The target was a bacterial translation elongation factor-like protein, possibly a single domain of it.

Target sequence: MEIKVGTISHTYEKIGVAVVELIESLRVGDLIHISGHRSDLTQRVDSMQLEHQHVQAADRGQSVGLKVSGEVREHDIVYKIIEED

Starting antibody Fv, with heavy (H:) and light (L:) chains each numbered sequentially: VH: DVQLQESGPSLVKPSQTLSLTCSVTGDVKGYPIWSWIRKFPGNRLEYMGYVDYDGRTRYNPSLKSRISITRDTSKNQYYLDLNSVTTEDTATYYCANYSLRYWGQGTLVTVSA VL: DIVLTQSPATLSVTPGNSVSLSCRASQSVEDNLHWYQQKSHESPRLLIKYADIRLSGIPSRFSGSGSGTDFTLSINSVETEDFGMYFCQQNRRSPSTFGGGTKLEIK

Backbone model:
Amino acid sequence: MEIKVGTISHTYEKIGVAVVELIESLRVGDLIHISGHRSDLTQRVDSMQLEHQHVQAADRGQSVGLKVSGEVREHDIVYKIIEED
Amino acid sequence: DVQLQESGPSLVKPSQTLSLTCSVTGDVKGYPIWSWIRKFPGNRLEYMGYVDYDGRTRYNPSLKSRISITRDTSKNQYYLDLNSVTTEDTATYYCANYSLRYWGQGTLVTVSA
Amino acid sequence: DIVLTQSPATLSVTPGNSVSLSCRASQSVEDNLHWYQQKSHESPRLLIKYADIRLSGIPSRFSGSGSGTDFTLSINSVETEDFGMYFCQQNRRSPSTFGGGTKLEIK
Repeated sequence: MEIKVGTISHTYEKIGVAVVELIESLRVGDLIHISGHRSDLTQRVDSMQLEHQHVQAADRGQSVGLKVSGEVREHDIVYKIIEED
Repeated sequence: DVQLQESGPSLVKPSQTLSLTCSVTGDVKGYPIWSWIRKFPGNRLEYMGYVDYDGRTRYNPSLKSRISITRDTSKNQYYLDLNSVTTEDTATYYCANYSLRYWGQGTLVTVSA
Repeated sequence: DIVLTQSPATLSVTPGNSVSLSCRASQSVEDNLHWYQQKSHESPRLLIKYADIRLSGIPSRFSGSGSGTDFTLSINSVETEDFGMYFCQQNRRSPSTFGGGTKLEIK
């Protein structure tokens, strides 16, 4: 199961960070799929920042800096992969 | 890019366990989730389940815990076990990544007495 | 489970003509609907992801449209290499499901 959690509004390629405008919550350890015309990246959320502070979670309506392990672009969609035990 | 290849027996008897291996080569570090899909005679596709980077699994409920998907990350190999098979489990079995962008070639498994 | 109904089951076309393939979901899958081509003795090939995003390397004659429950794959000016099976797949709700397929064949 996959839900949309946000959209990439900006990228900082030199430091491997994407800014995500959240419409659902996101936590460190979540599995995400970032998809766009040129992007197909699946990864764990390893670190996030709000206002230059490391956080363990971010909520809808926040802009979070997300460490990304591969190529992503502005307007790419971020999905959370829901795992239910 | 990654390349996937399924391997295992092509003939399995009813009531036995169907066991397949997916071998993955290439740059696997960006692909933490590996899936199994099967195609029945008559062109019906079924998503079977996946295993993630922690070894956690998600299975199609239709397989009623007959299914086990496991991994050996040291070998980049991913395994499908399907228990108590019947002739209705005859299908071509594929492994793929999470987004189903990269697929193996598929392996036909026939379940017959 | 979400049922994906593909129509027509078989579509006969002369090369050079354009076609549309339908996929209808039993409940909304939003845009989480993907299109695959499968030729004889080959693995499925992802063409379109998330309803309308064509993958790199897929010819521009392929396009997707729709959202919610009604989706269309369009092929403008069909070429001989395009004949084969076409499947839709949803990943909005568990388990992920596939449509029954449309066979595109030469008229």

Every structure and every effect on binding described here came from computation, not experiment.

## Variant 1: L:R93K

The L:R93K variant was predicted to bind as well as the starting design, which remained the incumbent. Arginine and lysine in this CDR-L3 position both only grazed target M1, so exchanging one long cation for another altered little.

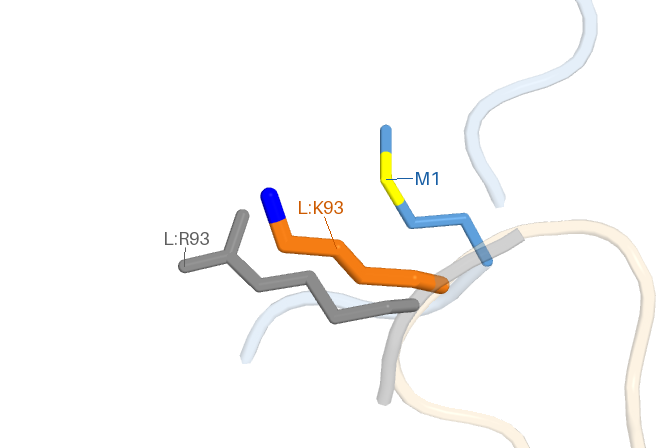
L:R93K is shown with target M1, with the old side chain in gray, the new one in orange and the target in blue. Here and below, any dashes link polar atoms that lie close in one sampled model; only those that persist from model to model count as bonds in the text.

## Variant 2: L:R92I

Our model estimated that L:R92I diminished binding, and the edit was dropped. The CDR-L3 arginine had only brushed target M1, E2 and I3. A branched hydrophobe may suit this polar edge poorly, but the variant could not be placed reliably on the target, so the cause remained uncertain.

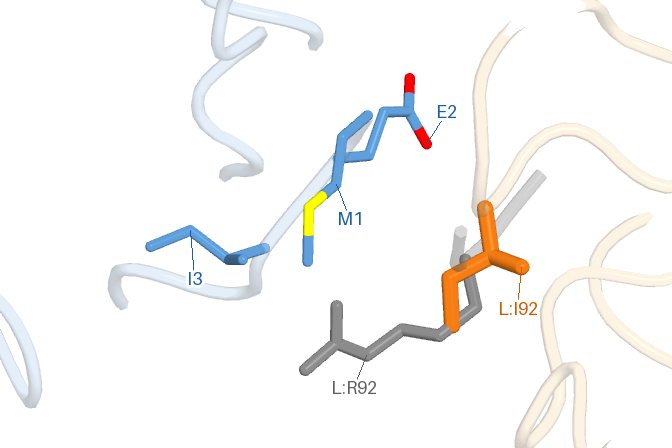
L:R92I is shown with target M1, E2 and I3.

## Variant 3: H:D54I

H:D54I brought no appreciable change in predicted binding and was not kept. The CDR-H2 aspartate had formed a salt bridge with target R44, whereas isoleucine found no lasting partner. Packing of H:I33 against target L31 and of H:Y98 against target E2 also disappeared. The bridge was apparently dispensable, perhaps because water competes well for exposed charges.

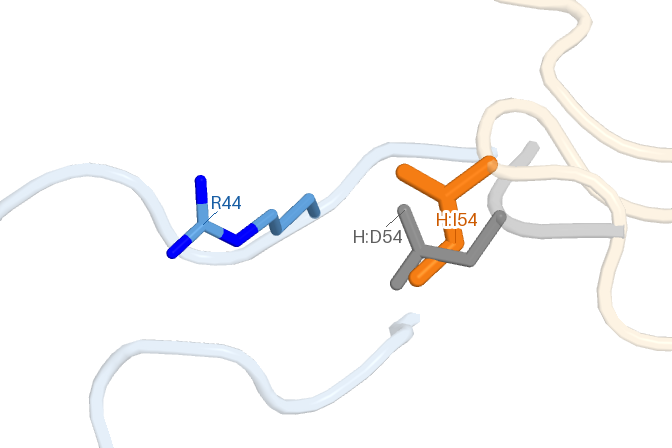
H:D54I is shown with target R44.

## Variant 4: L:I53L

Versus the incumbent, the L:I53L variant was probably an equally good binder, and it was set aside. Both CDR-L2 side chains rested against target H37, suggesting that this loop residue accepted an aliphatic neighbor with either branching pattern.

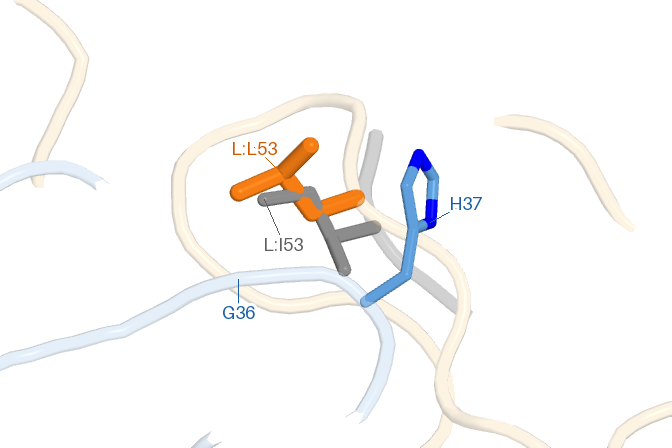
L:I53L is shown with target G36 and H37.

## Variant 5: H:I33K

The H:I33K variant was modelled as a worse binder than the incumbent and was discarded. In CDR-H1, lysine retained isoleucine's contact with target L31 and added a salt bridge to target E83. New hydrogen bonds also reached target M1, E2 and Y79. However, H:Y98 lost its hydrogen bond to target E2 and its packing against target H33, and the H:D54 bridge broke. A charge beside a leucine, together with the disturbance of H:Y98, plausibly outweighed the gains.

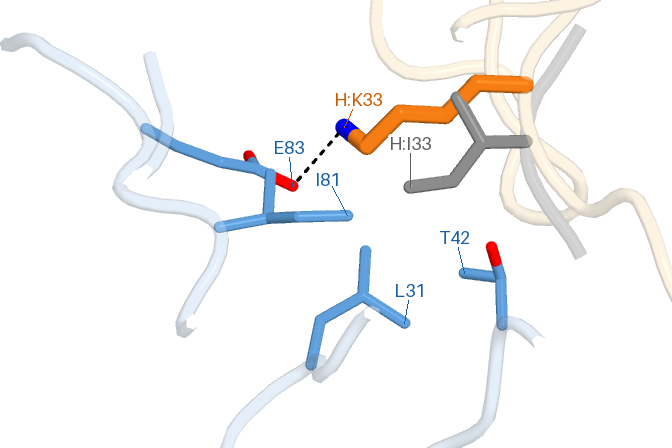
H:I33K is shown with target L31, T42, I81 and E83.

## Variant 6: H:Y98N

Our model estimated that H:Y98N greatly diminished binding, so tyrosine stayed. This CDR-H3 residue had hydrogen-bonded to target E2 while lying against E2, H33 and I81. Asparagine can form hydrogen bonds but lacks the ring's reach and broad surface. Losing these was a likely cause, although no dependable model of the new complex emerged.

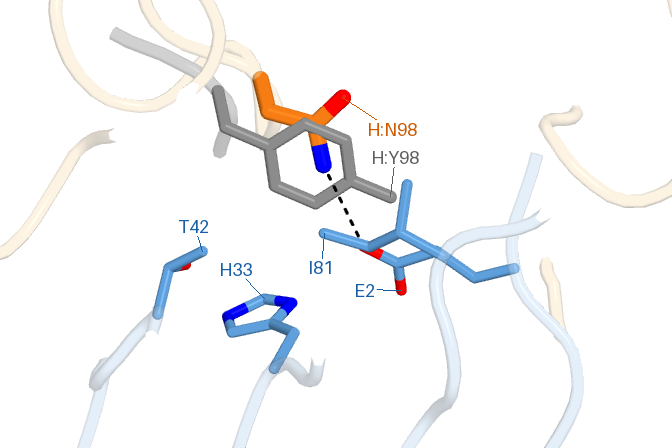
H:Y98N is shown with target E2, H33, T42 and I81.

## Variant 7: H:R58Q

H:R58Q gave a better predicted binder, which became the incumbent. The CDR-H2 arginine had merely skimmed target I82, E83 and E84. Glutamine settled against E83 and hydrogen-bonded to the E84 backbone. H:Y50 also gained a hydrogen bond to target E83, though H:Y98 lost its packing against target E2. The shorter, neutral amide seemed to fit this acidic tail better than a cation that had formed no salt bridge.

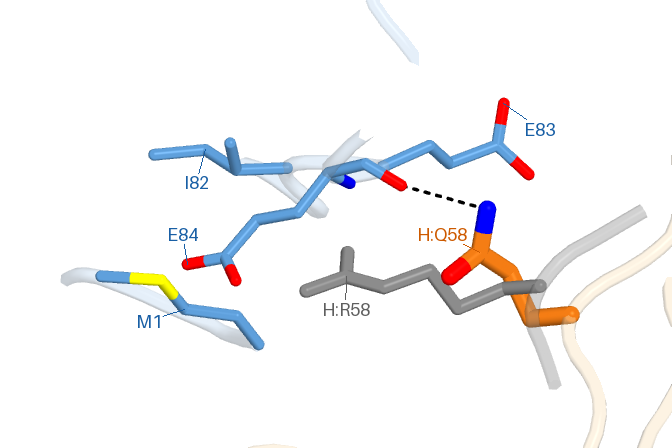
H:R58Q is shown with target M1, I82, E83 and E84.

## Variant 8: H:Y31Q and L:R92N

Versus the incumbent, the variant with H:Y31Q and L:R92N was probably the stronger binder, and both edits were carried forward. In CDR-H1, tyrosine had lightly touched target D40 and T42, whereas glutamine hydrogen-bonded to both the backbone and side chain of D40. H:N97 gained a bond to that aspartate too. L:N92 stayed peripheral, near target M1 and E2, and remained polar, unlike the earlier isoleucine. The bonds around D40 offered a plausible explanation, but neither edit was tested alone.

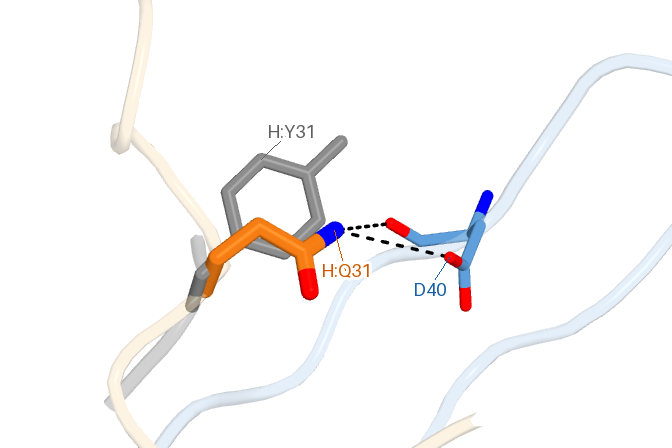
H:Y31Q is shown with target D40.

## Variant 9: H:I33V and L:N32K

The variant with H:I33V and L:N32K was predicted to bind far worse than the incumbent and was rejected. Valine still met target L31 but, being shorter, no longer reached T42. In CDR-L1, asparagine had hydrogen-bonded to the side chain of target E2; lysine bonded to its backbone instead, without forming a salt bridge. H:Y50 and H:Q58 lost their hold on target E83, while new contacts with target E2, D40 and E84 evidently did not compensate. Either edit, or both, could have been responsible.

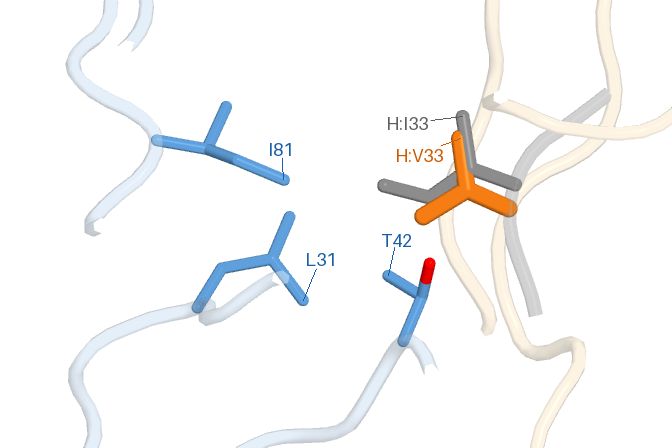
H:I33V is shown with target L31, T42 and I81.

## Variant 10: H:P32I

Our model estimated that H:P32I greatly boosted binding, and this variant became the incumbent. The CDR-H1 proline had leaned on target T42 alone. Isoleucine spread across target L31, T42 and Q43, and its backbone hydrogen-bonded to T42. H:Y98 also came against T42, while H:Y53 let go of target R44 and L:Y50 of target S35. Proline lacks a backbone NH and restricts loop shape, so replacing it probably allowed both better bonding and closer packing along this strand.

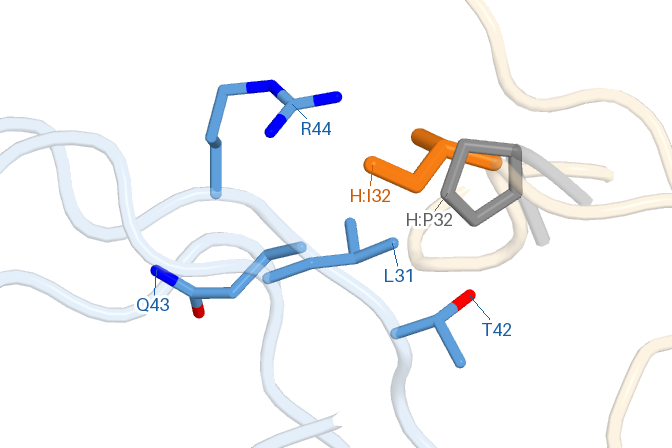
H:P32I is shown with target L31, T42, Q43 and R44.

## Variant 11: H:I32V

H:I32V left predicted binding about the same, and isoleucine was retained. Valine preserved the backbone hydrogen bond to target T42 and the packing against T42 and Q43, but fell short of target L31. H:D52 took up contact with L31 and lost a salt bridge to target R44. The earlier gain therefore seemed to depend on what isoleucine and valine share: an available backbone NH and a branched hydrophobic side chain.

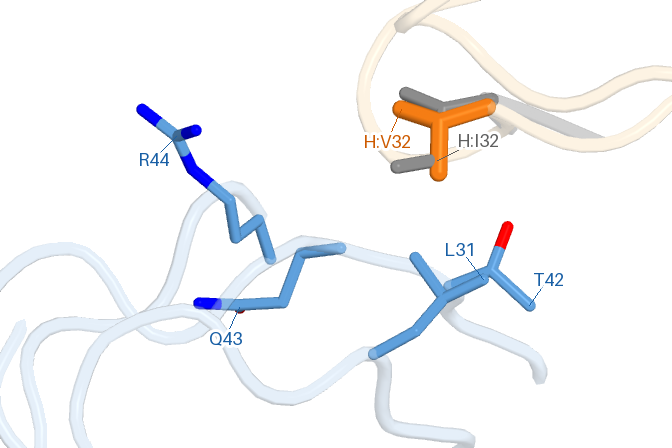
H:I32V is shown with target L31, T42, Q43 and R44.

## Variant 12: L:S94G

Versus the incumbent, the L:S94G variant was probably an equally good binder, and it was not adopted. The CDR-L3 serine had hydrogen-bonded to the backbone of target M1, whereas glycine only grazed target M1 and E84. A new bond between the backbones of L:N91 and target E2, plus packing by H:Y50 against target I81 and L:Y50 against target S35, may have offset the loss.

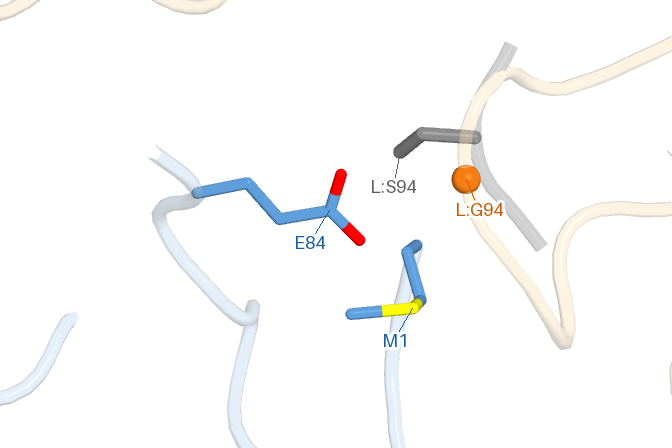
L:S94G is shown with target M1 and E84.

## Variant 13: H:G30W and L:D31Q

The variant with H:G30W and L:D31Q was computed to be a worse binder, leaving the incumbent in place. Tryptophan kept glycine's main-chain hydrogen bond with target T42 and added packing against target L41, G70 and E71. In CDR-L1, aspartate had faintly contacted target K4, while glutamine had no consistent partner. These contacts did not explain the decline. Lost glycine flexibility or lost attraction to K4 were both possible.

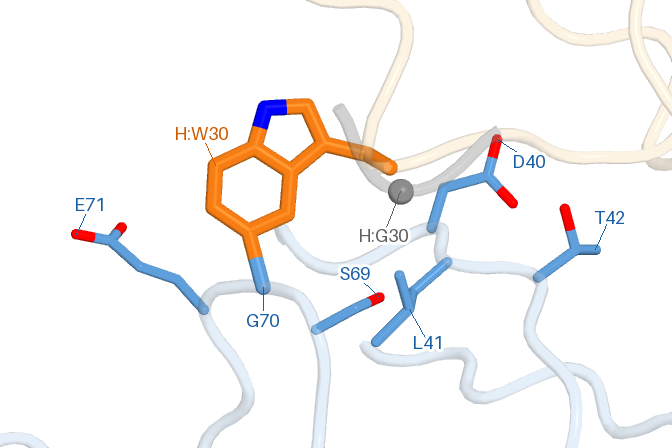
H:G30W is shown with target D40, L41, T42, S69, G70 and E71.

## Variant 14: H:Y50V and L:N91S

Our model estimated that H:Y50V with L:N91S diminished binding, and neither was kept. The CDR-H2 tyrosine had hydrogen-bonded to target E83, which short, nonpolar valine could not do. H:Q58 also released target E83 and E84. In CDR-L3, asparagine had brushed target M1 and E2, and serine brushed only M1. New bonds appeared at target H37 and R38, but losing the acidic tail may have mattered more. The pairing left each edit's share unknown.

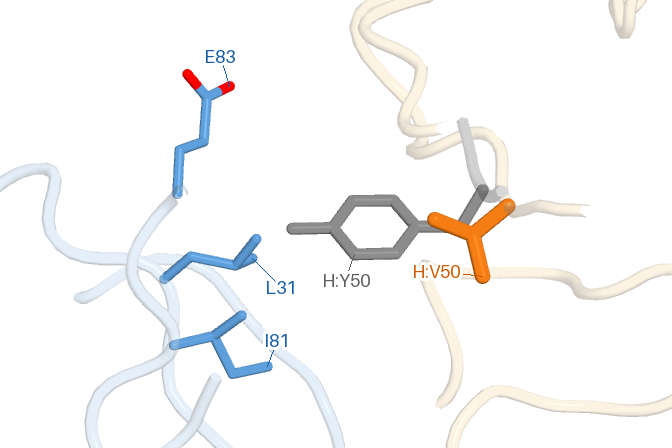
H:Y50V is shown with target L31, I81 and E83.

## Variant 15: H:Q31I and H:I32P

H:Q31I with H:I32P gave a worse predicted binder, and the incumbent stood. H:I31 gave up glutamine's bond to the target D40 backbone, instead hydrogen-bonding to target T42 through its own backbone and lying against Q43 and R44. The restored proline scarcely reached T42, and H:G30 lost its main-chain bond there. The loop appeared to have shifted along the strand. This agreed with proline being unfavorable at H:32, although H:Q31I could also have contributed.

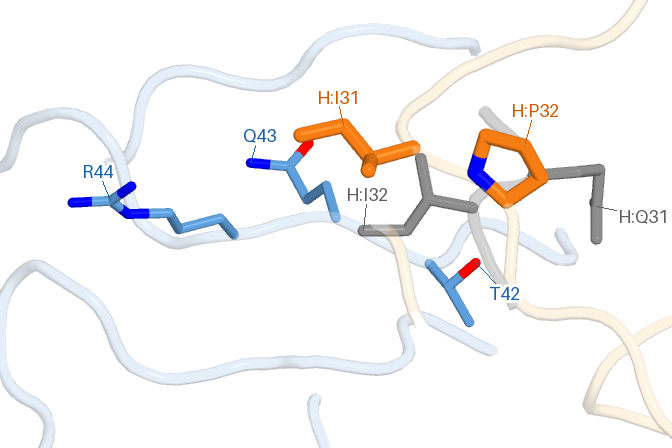
H:Q31I and H:I32P are shown with target T42, Q43 and R44, with the old binder laid onto the new pose.

## Variant 16: H:D52E and H:Q58R

Versus the incumbent, the variant with H:D52E and H:Q58R was probably an equally good binder, and it was not taken forward. Glutamate kept aspartate's salt bridge to target R44, remained near the similarly charged target E83, and added contact with target L31. Arginine lay against target E83 and hydrogen-bonded to the backbone of I82, where glutamine had bonded to that of E84. H:I32 lost target L31, and H:D54 lost its bridge. Glutamine's earlier advantage may have depended on its surroundings, or H:D52E may have masked a cost.

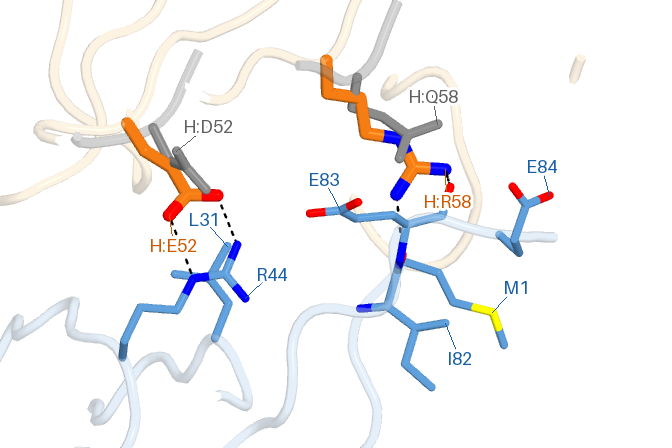
H:D52E and H:Q58R are shown with target M1, L31, R44, I82, E83 and E84.

## The resulting design

The best design overall was variant 10, carrying H:Y31Q, H:P32I, H:R58Q and L:R92N. It was predicted to bind far better than the starting design, and its interface was modelled with confidence.

Final sequence: VH: DVQLQESGPSLVKPSQTLSLTCSVTGDVKGQIIWSWIRKFPGNRLEYMGYVDYDGRTQYNPSLKSRISITRDTSKNQYYLDLNSVTTEDTATYYCANYSLRYWGQGTLVTVSA VL: DIVLTQSPATLSVTPGNSVSLSCRASQSVEDNLHWYQQKSHESPRLLIKYADIRLSGIPSRFSGSGSGTDFTLSINSVETEDFGMYFCQQNNRSPSTFGGGTKLEIK

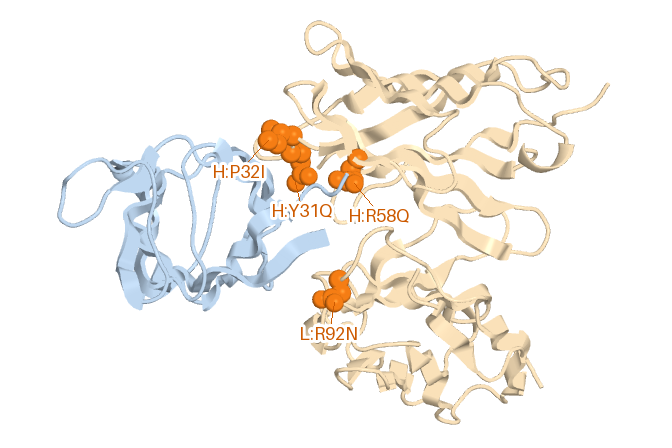
The whole final complex is shown with the target in pale blue, the binder in pale orange and side chains that differ from the start as orange spheres.

## What the predictions favored

Along the target strand from D40 to Q43, the predictions favored isoleucine or valine over proline at H:32, with a backbone free to bond to T42. Isoleucine at H:33 covered target L31 and T42. The favored design also had glycine at H:30 and glutamine at H:31, the latter joining H:N97 and H:S99 in hydrogen-bonding to target D40, though support for these two choices came only from paired edits.

Around target E2, H33 and I81, the predictions favored the large aromatic H:Y98, with L:Y50 and L:N32 also bonding to E2. At target E83 and E84, they leaned toward neutral hydrogen-bond donors, namely H:Y50 and, depending on context, H:Q58. L:K49 bonded to target S35, G36 and S39 but was never varied. L:53, L:93, L:94 and H:54 tolerated the replacements tried.

The predictions argued against shrinking H:Y98 to asparagine, placing lysine at H:33 or putting isoleucine at L:92. Variants that lost their hold on target E83 also fared poorly. Close packing and well-placed hydrogen bonds were favored over simply adding bulk or opposite charge.